# Mutating a minibinder against SsrA-binding protein

The target is SsrA-binding protein from unclassified Gammaproteobacteria.

Target sequence: MNILCANKKASYKYTLIKKVEAGVVLEGWEVKSLKSGHGQISESYITIRNQEAYLINSHLKVLNTTNENTKADPKRERKILLNKKQIFSLNNEVKQNGLAIVPTKIYTKRSIIKLEIALGKGKKQHDKRADIKKREWERQKQKVLKKKN

Starting binder sequence: SKEEQLKELLEIWKAFQDISQEIQERIDALGNGEVAEALRDLLDEINDEFRDAIMEAFEEVQEQ

Co-folded model of the target and the binder:
Amino acid sequence: MNILCANKKASYKYTLIKKVEAGVVLEGWEVKSLKSGHGQISESYITIRNQEAYLINSHLKVLNTTNENTKADPKRERKILLNKKQIFSLNNEVKQNGLAIVPTKIYTKRSIIKLEIALGKGKKQHDKRADIKKREWERQKQKVLKKKN
Amino acid sequence: SKEEQLKELLEIWKAFQDISQEIQERIDALGNGEVAEALRDLLDEINDEFRDAIMEAFEEVQEQ
């Protein structure tokens, strides 16, 4: 597994509940952009319309090597490949529980580009402070344990 | 054309999802016994393999 881009803010912004692996429909120039490290998904999200899933507001930089006749939109909507069962389950969670669907990473698996998405519940500023303190406590605990060795 | 091939791949994906969902519903009608669970596991594997095959086909068409 080779990570092409990550949403490093996801676990800070959301309590992540369920992770799902998906396909994503990409144009040739988009594949090259991602593999060159030019993808950004931190401000993106997934929406479900008419039983289909889309990645919204992802940014892939148009490379200088892209053919000038290519109609490249760095922020176009990108179709996501999920089973009907998965789409139904995710849509139900969004509608009934007010959850968001966000990307966590884009990666390759046997040369196939994959997208990991997750259900997330938004955090308030107060909840973020508690999470930061917990992470700092765990980090300090690990430092103490390593020094005793 | 490349565009026509990509459109057809998406239609194939859609058709498979319709068939897969019908099979899922028939498996669920069998209940929760060992036979039904084995068929669910198999269908999950087929769904994953089909998605990988469609994604590979997409990349091949894009590289023409």

Every structure and binding outcome here comes from calculation, not experiment.

## R51→Y and Q62→H

The starting binder is the first reference. In its second helix, R51 rests against target L81, while Q62 hydrogen-bonds to the backbone of target L26 and touches target E27 and G28. What happens when both become aromatic?

Computed binding drops sharply, and no reliable complex emerges. Rigid rings may fit poorly where flexible chains lay, though either mutation could be responsible.

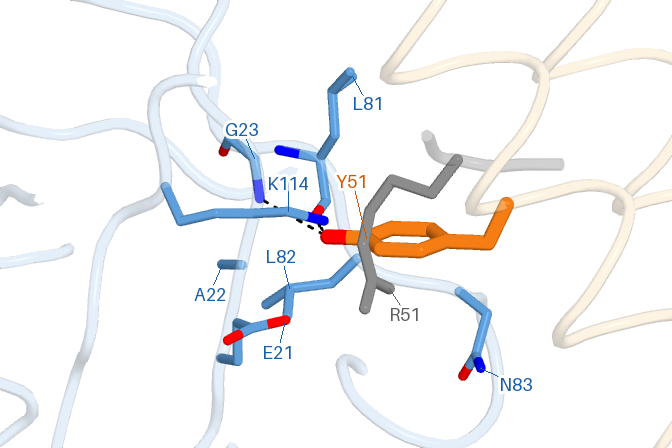
R51→Y near target E21, L81 and N83, with the old side chain gray, the new one orange and target residues blue. Only one of the repeated predictions is pictured each time, with dashes for its possible hydrogen bonds; some don't hold up in repeat predictions, and the text doesn't count them.

## Q24→N and R51→K

Binder Q24, in the first helix, only grazes target K85. How does shortening it fare, together with a lysine that keeps the charge of binder R51 beside target L81?

The pair is predicted to be damaging. N24 still grazes target K85, while K51 trades the packing for a hydrogen bond to the backbone of target E21. Positive charge alone may not replace arginine's broad tip.

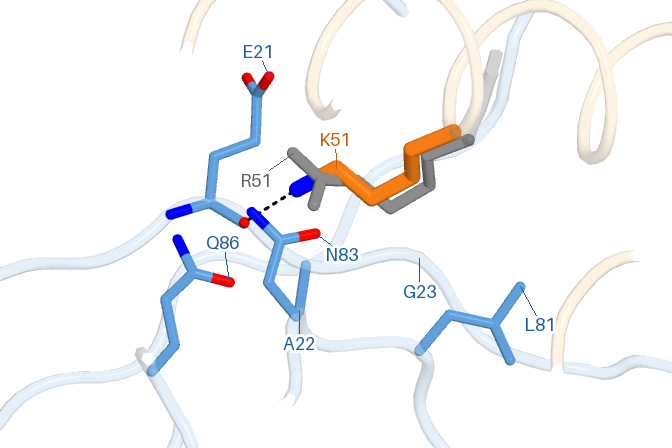
R51→K beside target E21, L81 and N83.

## E8→L, E22→R, F58→R and Q62→E

Binder E8 and E22 have no steady partners, but F58 lies against target V25 and Q62 against target E27. What follows from changing the charge at all four?

The calculation strongly disfavors this mutant and cannot place it with confidence. Arginine may suit the nonpolar valine poorly, and E62 could repel target E27.

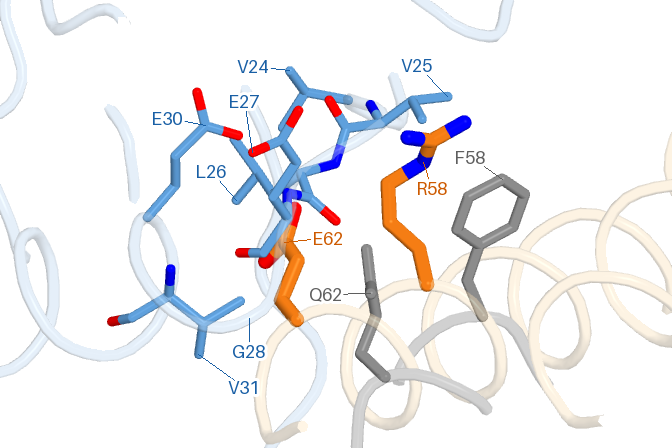
Q62→E and F58→R overlaid on the reference pose, near target V25, L26 and E27.

## Q17→Y and Q62→H

Q17, in the binder's first helix, touches target N83 and K84 and hydrogen-bonds to the latter's backbone, much as binder Q62 does with target L26. Can rings replace both glutamines?

Computed binding falls steeply, leaving the binder's position uncertain. Bulkier, stiffer side chains plausibly cannot reproduce those backbone hydrogen bonds.

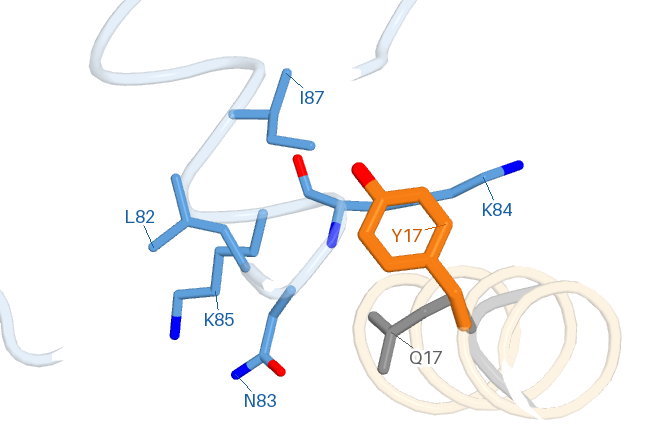
Q17→Y overlaid on the reference pose, beside target N83 and K84.

## Q17→L, R51→V, E59→F and Q62→F

Binder Q17 and Q62 bond to the target backbone, R51 meets target L81, and E59 skims target S111, I112 and I113. What if all four turn hydrophobic?

The set is predicted to be severely damaging, with no dependable bound structure. Leucine and phenylalanine side chains cannot form the glutamines' hydrogen bonds, which probably contributes.

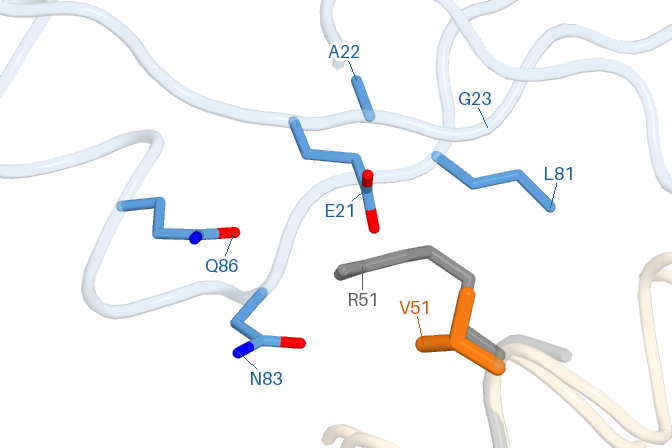
R51→V superimposed on the reference pose, near target E21 and L81.

## R51→M and F58→R

Binder R51 and F58 contact target L81 and V25, respectively. Does it help to remove an arginine from one site and add one at the other?

No, computed binding goes far down, and the placement is unresolved. Methionine could reasonably pack against leucine, so suspicion falls on the charge beside target V25, although neither mutation is tested alone.

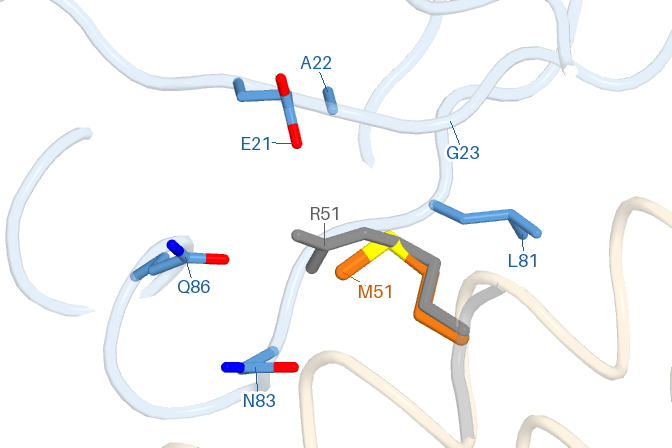
R51→M overlaid on the reference pose, near target G23, L81 and N83.

## D18→Y and D52→E

Each binder helix makes a salt bridge: D18 with target K84, and D52 with target K114. D52 also leans on target I112. What comes of removing one acid and lengthening the other?

This mutant is heavily disfavored and yields no trustworthy complex. Tyrosine cannot keep the first bridge, and glutamate's extra carbon may misalign the second.

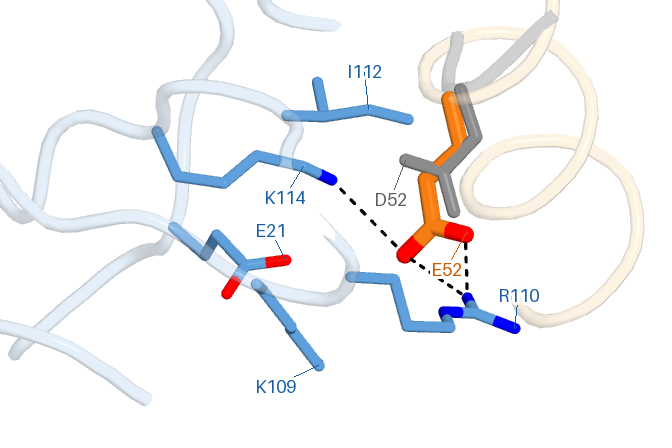
D52→E beside target I112 and K114.

## W13→Y and R51→N

W13, in the binder's first helix, covers target L81 and L82, and binder R51 reaches the same L81 from the second helix. How do smaller side chains fare?

They are predicted to be very damaging, and their contacts cannot be assigned. Together they may leave target L81 poorly covered.

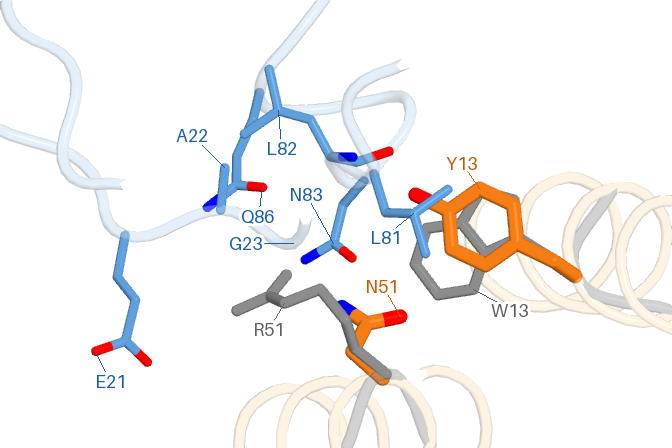
R51→N and W13→Y superimposed on the reference pose, around target L81 and L82.

## Q21→R, R51→K, E56→R and Q62→E

Binder Q21 touches target K84, R51 meets target L81, and Q62 follows the target's L26 to G28 loop; E56 has no lasting contact. How does the target receive these rearranged charges?

Computed binding plunges, with no clear bound arrangement. Repulsion is one possible reason, since R21 would sit near target K84 and E62 near target E27.

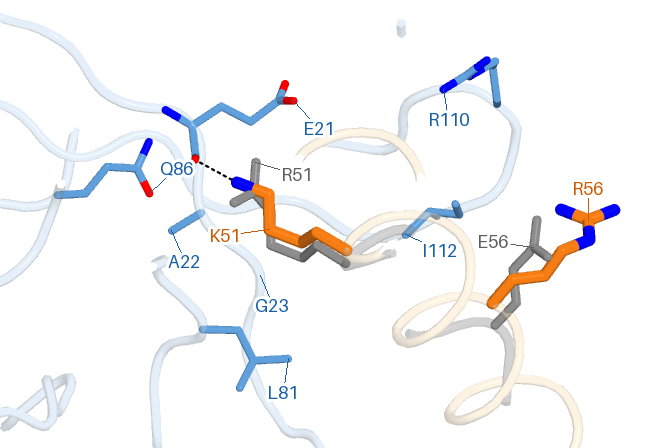
R51→K and E56→R with target L81, R110 and I112.

## W13→L, Q17→V, M55→Y and E56→L

M55, in the binder's second helix, nestles among target G23, V24, L81 and I112, while its neighbor E56 lacks a steady partner. Binder W13 and Q17 line target L81 to K84. What does reshaping this central region do?

The calculation disfavors it by a wide margin and finds no convincing fit. Tyrosine may crowd methionine's niche, while L13 offers less surface and V17 has no hydrogen-bonding side chain.

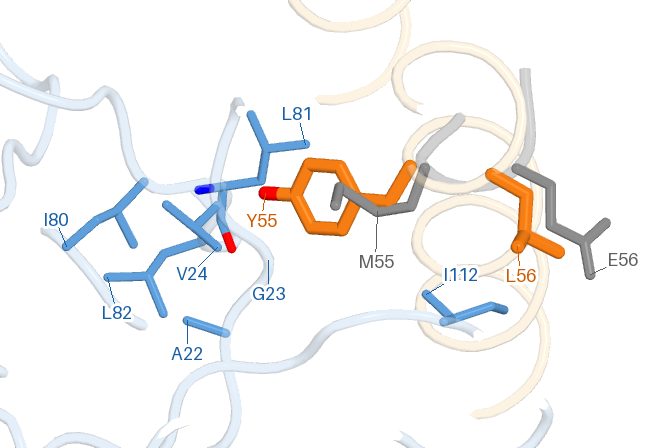
M55→Y and E56→L overlaid on the reference pose, near target G23, V24, L81 and I112.

## L10→W and Q24→I

The reference is still the starting binder, whose first helix touches target K79 through L10 and brushes target K85 through Q24. What do a larger ring and a branched hydrophobe bring?

The pair is predicted to be advantageous and becomes the reference. W10 spans target V25, K79 and L81, and I24 settles against target K85. Binder I54 also gains contact with target L81, while Q17 stops packing against target K84 but keeps its hydrogen bond. Burial of more nonpolar surface is the likely reason, and both mutations may contribute.

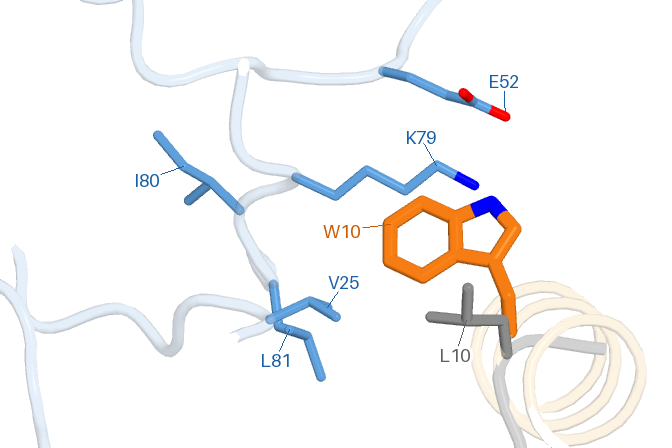
L10→W among target V25, K79 and L81.

## W10→D and F58→R

Binder W10 and F58 now share target V25, with W10 also reaching target K79 and L81. Can charged residues take their places?

Computed binding goes down drastically, and the model cannot settle on a complex. Although aspartate could in principle pair with target K79, losing both rings probably uncovers the hydrophobic patch.

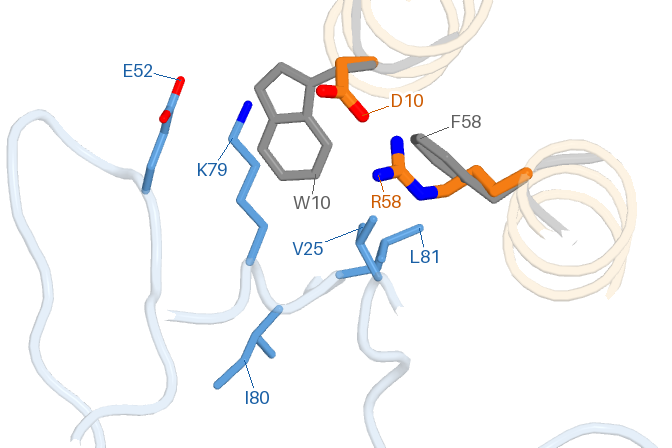
W10→D and F58→R overlaid on the reference pose, with target V25, K79 and L81.

## I24→R, R26→L, F58→I and Q62→N

Binder I24 rests on target K85, F58 rests on target V25, and Q62 bonds to the backbone of target L26; R26 has no stable contact. What results from changing all four?

The calculation favors this mutant, and all four mutations carry forward. N62 hydrogen-bonds to the backbones of both target L26 and G28, and binder W10 adds contact with target I80. I58 only skims target V25 and L26, binder L26 has no steady partner, and R24 lies against target K85 despite their like charges. The added backbone bond may outweigh these compromises, but its effect is not isolated.

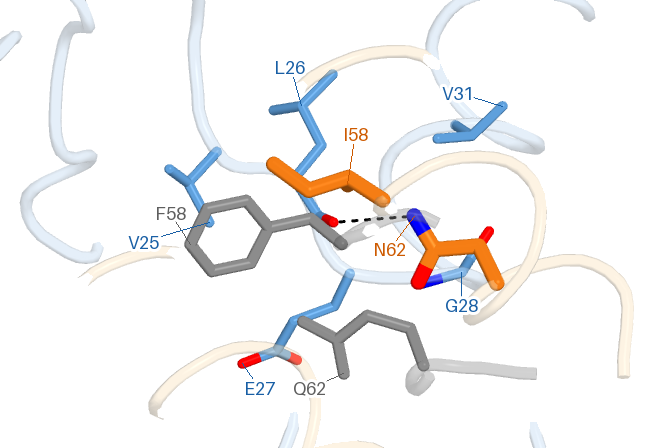
Q62→N and F58→I along target V25, L26, E27 and G28.

## K7→A and E59→A

K7, in the binder's first helix, makes no consistent target contact, and E59, in the second, just reaches target I113. Does trimming both to alanine matter?

Yes, computed binding goes up, making this the reference. Neither alanine steadily touches the target, so contacts do not explain the gain. Alanine's preference for helices might play a part.

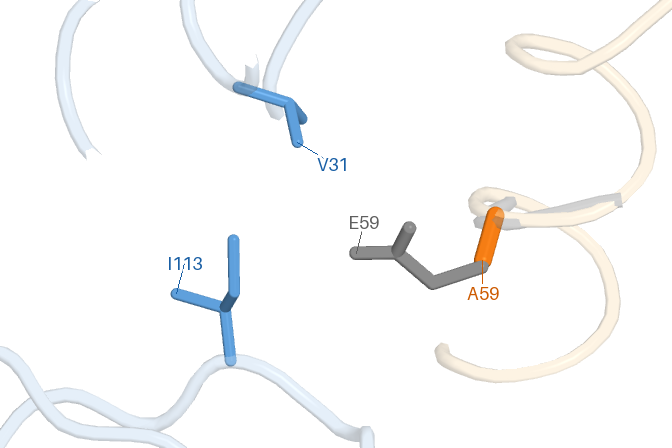
E59→A near target V31 and I113.

## Q17→N and N47→R

Binder Q17 and N47 meet target N83 from different helices, and Q17 also bonds to the backbone of target K84. What if one shrinks and the other becomes long and positive?

The combination is predicted to be damaging and is set aside. Yet N17 bonds to the backbones of target L82 and K84, R47 still touches target N83, and binder R51 gains a salt bridge and a backbone hydrogen bond with target E21. The cost may lie elsewhere: R51 approaches the like charge of target K114, and binder K14 loses its salt bridge to target E52.

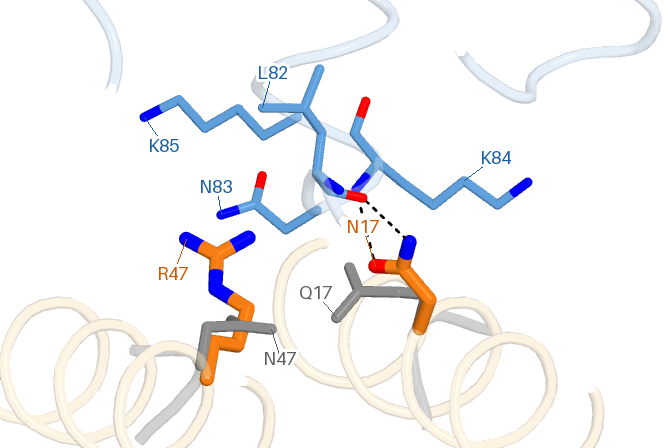
Q17→N and N47→R around target L82, N83 and K84.

## N47→D and N62→Q

Binder N47 touches target N83, and N62 bonds to the backbones of target L26 and G28. How do an acid at the first site and a restored glutamine at the second fare?

They are predicted to be tolerated, with essentially no change, so the reference stays. D47 keeps its contact, while Q62 loses the bond to target G28 but reaches target V31. Binder W13 gains contact with target N83, and binder D52 loses contact with target I112. These shifts may cancel, which cautions against crediting N62 alone for the earlier gain.

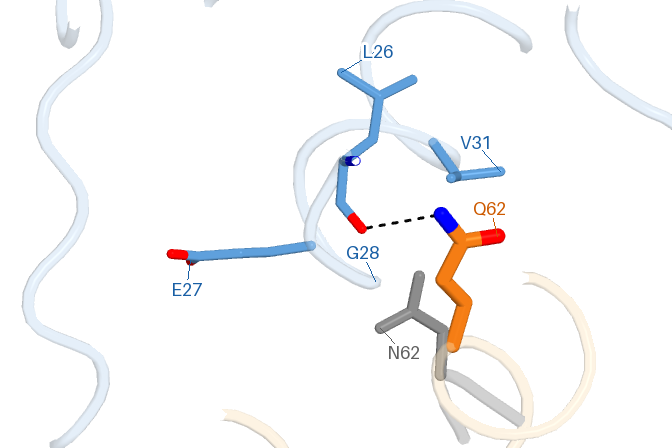
N62→Q beside target L26, G28 and V31.

## What the predictions favor

The best design carries K7→A, L10→W, Q24→R (by way of isoleucine), R26→L, F58→I, E59→A and Q62→N. Its computed binding is far above that of the starting binder, and its interface is modelled with confidence.

Final binder sequence: SKEEQLAELWEIWKAFQDISQEIRELIDALGNGEVAEALRDLLDEINDEFRDAIMEAIAEVNEQ

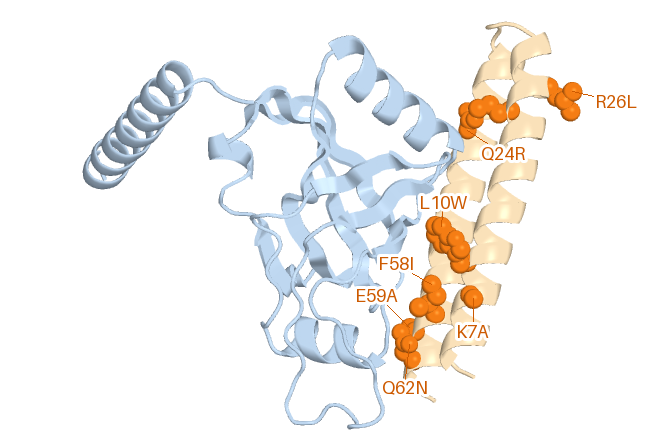
The final complex, with the target pale blue, the binder pale orange and side chains that differ from the start as orange spheres.

The predictions favor hydrophobic cover over target V25, L81 and I112: large aromatics at binder positions 10 and 13, flexible M55, and nonpolar residues at 54 and 58. Around this core, they favor amides that reach the target backbone, with glutamine at 17 and asparagine or glutamine at 62. Binder R51 stays beside target L81 and N83. Complementary charges complete the interface, pairing binder K14, D18, D44 and D52 with target E52, K84, K85 and K114, respectively.

Because every mutant combines mutations, rules for single positions remain inferences. Still, the predictions argue against charged residues at binder positions 10 and 58, rings or glutamate at 62, a smaller residue at 13 or a bulkier one at 55, and replacement of Q17, R51 or the salt-bridging D18 and D52.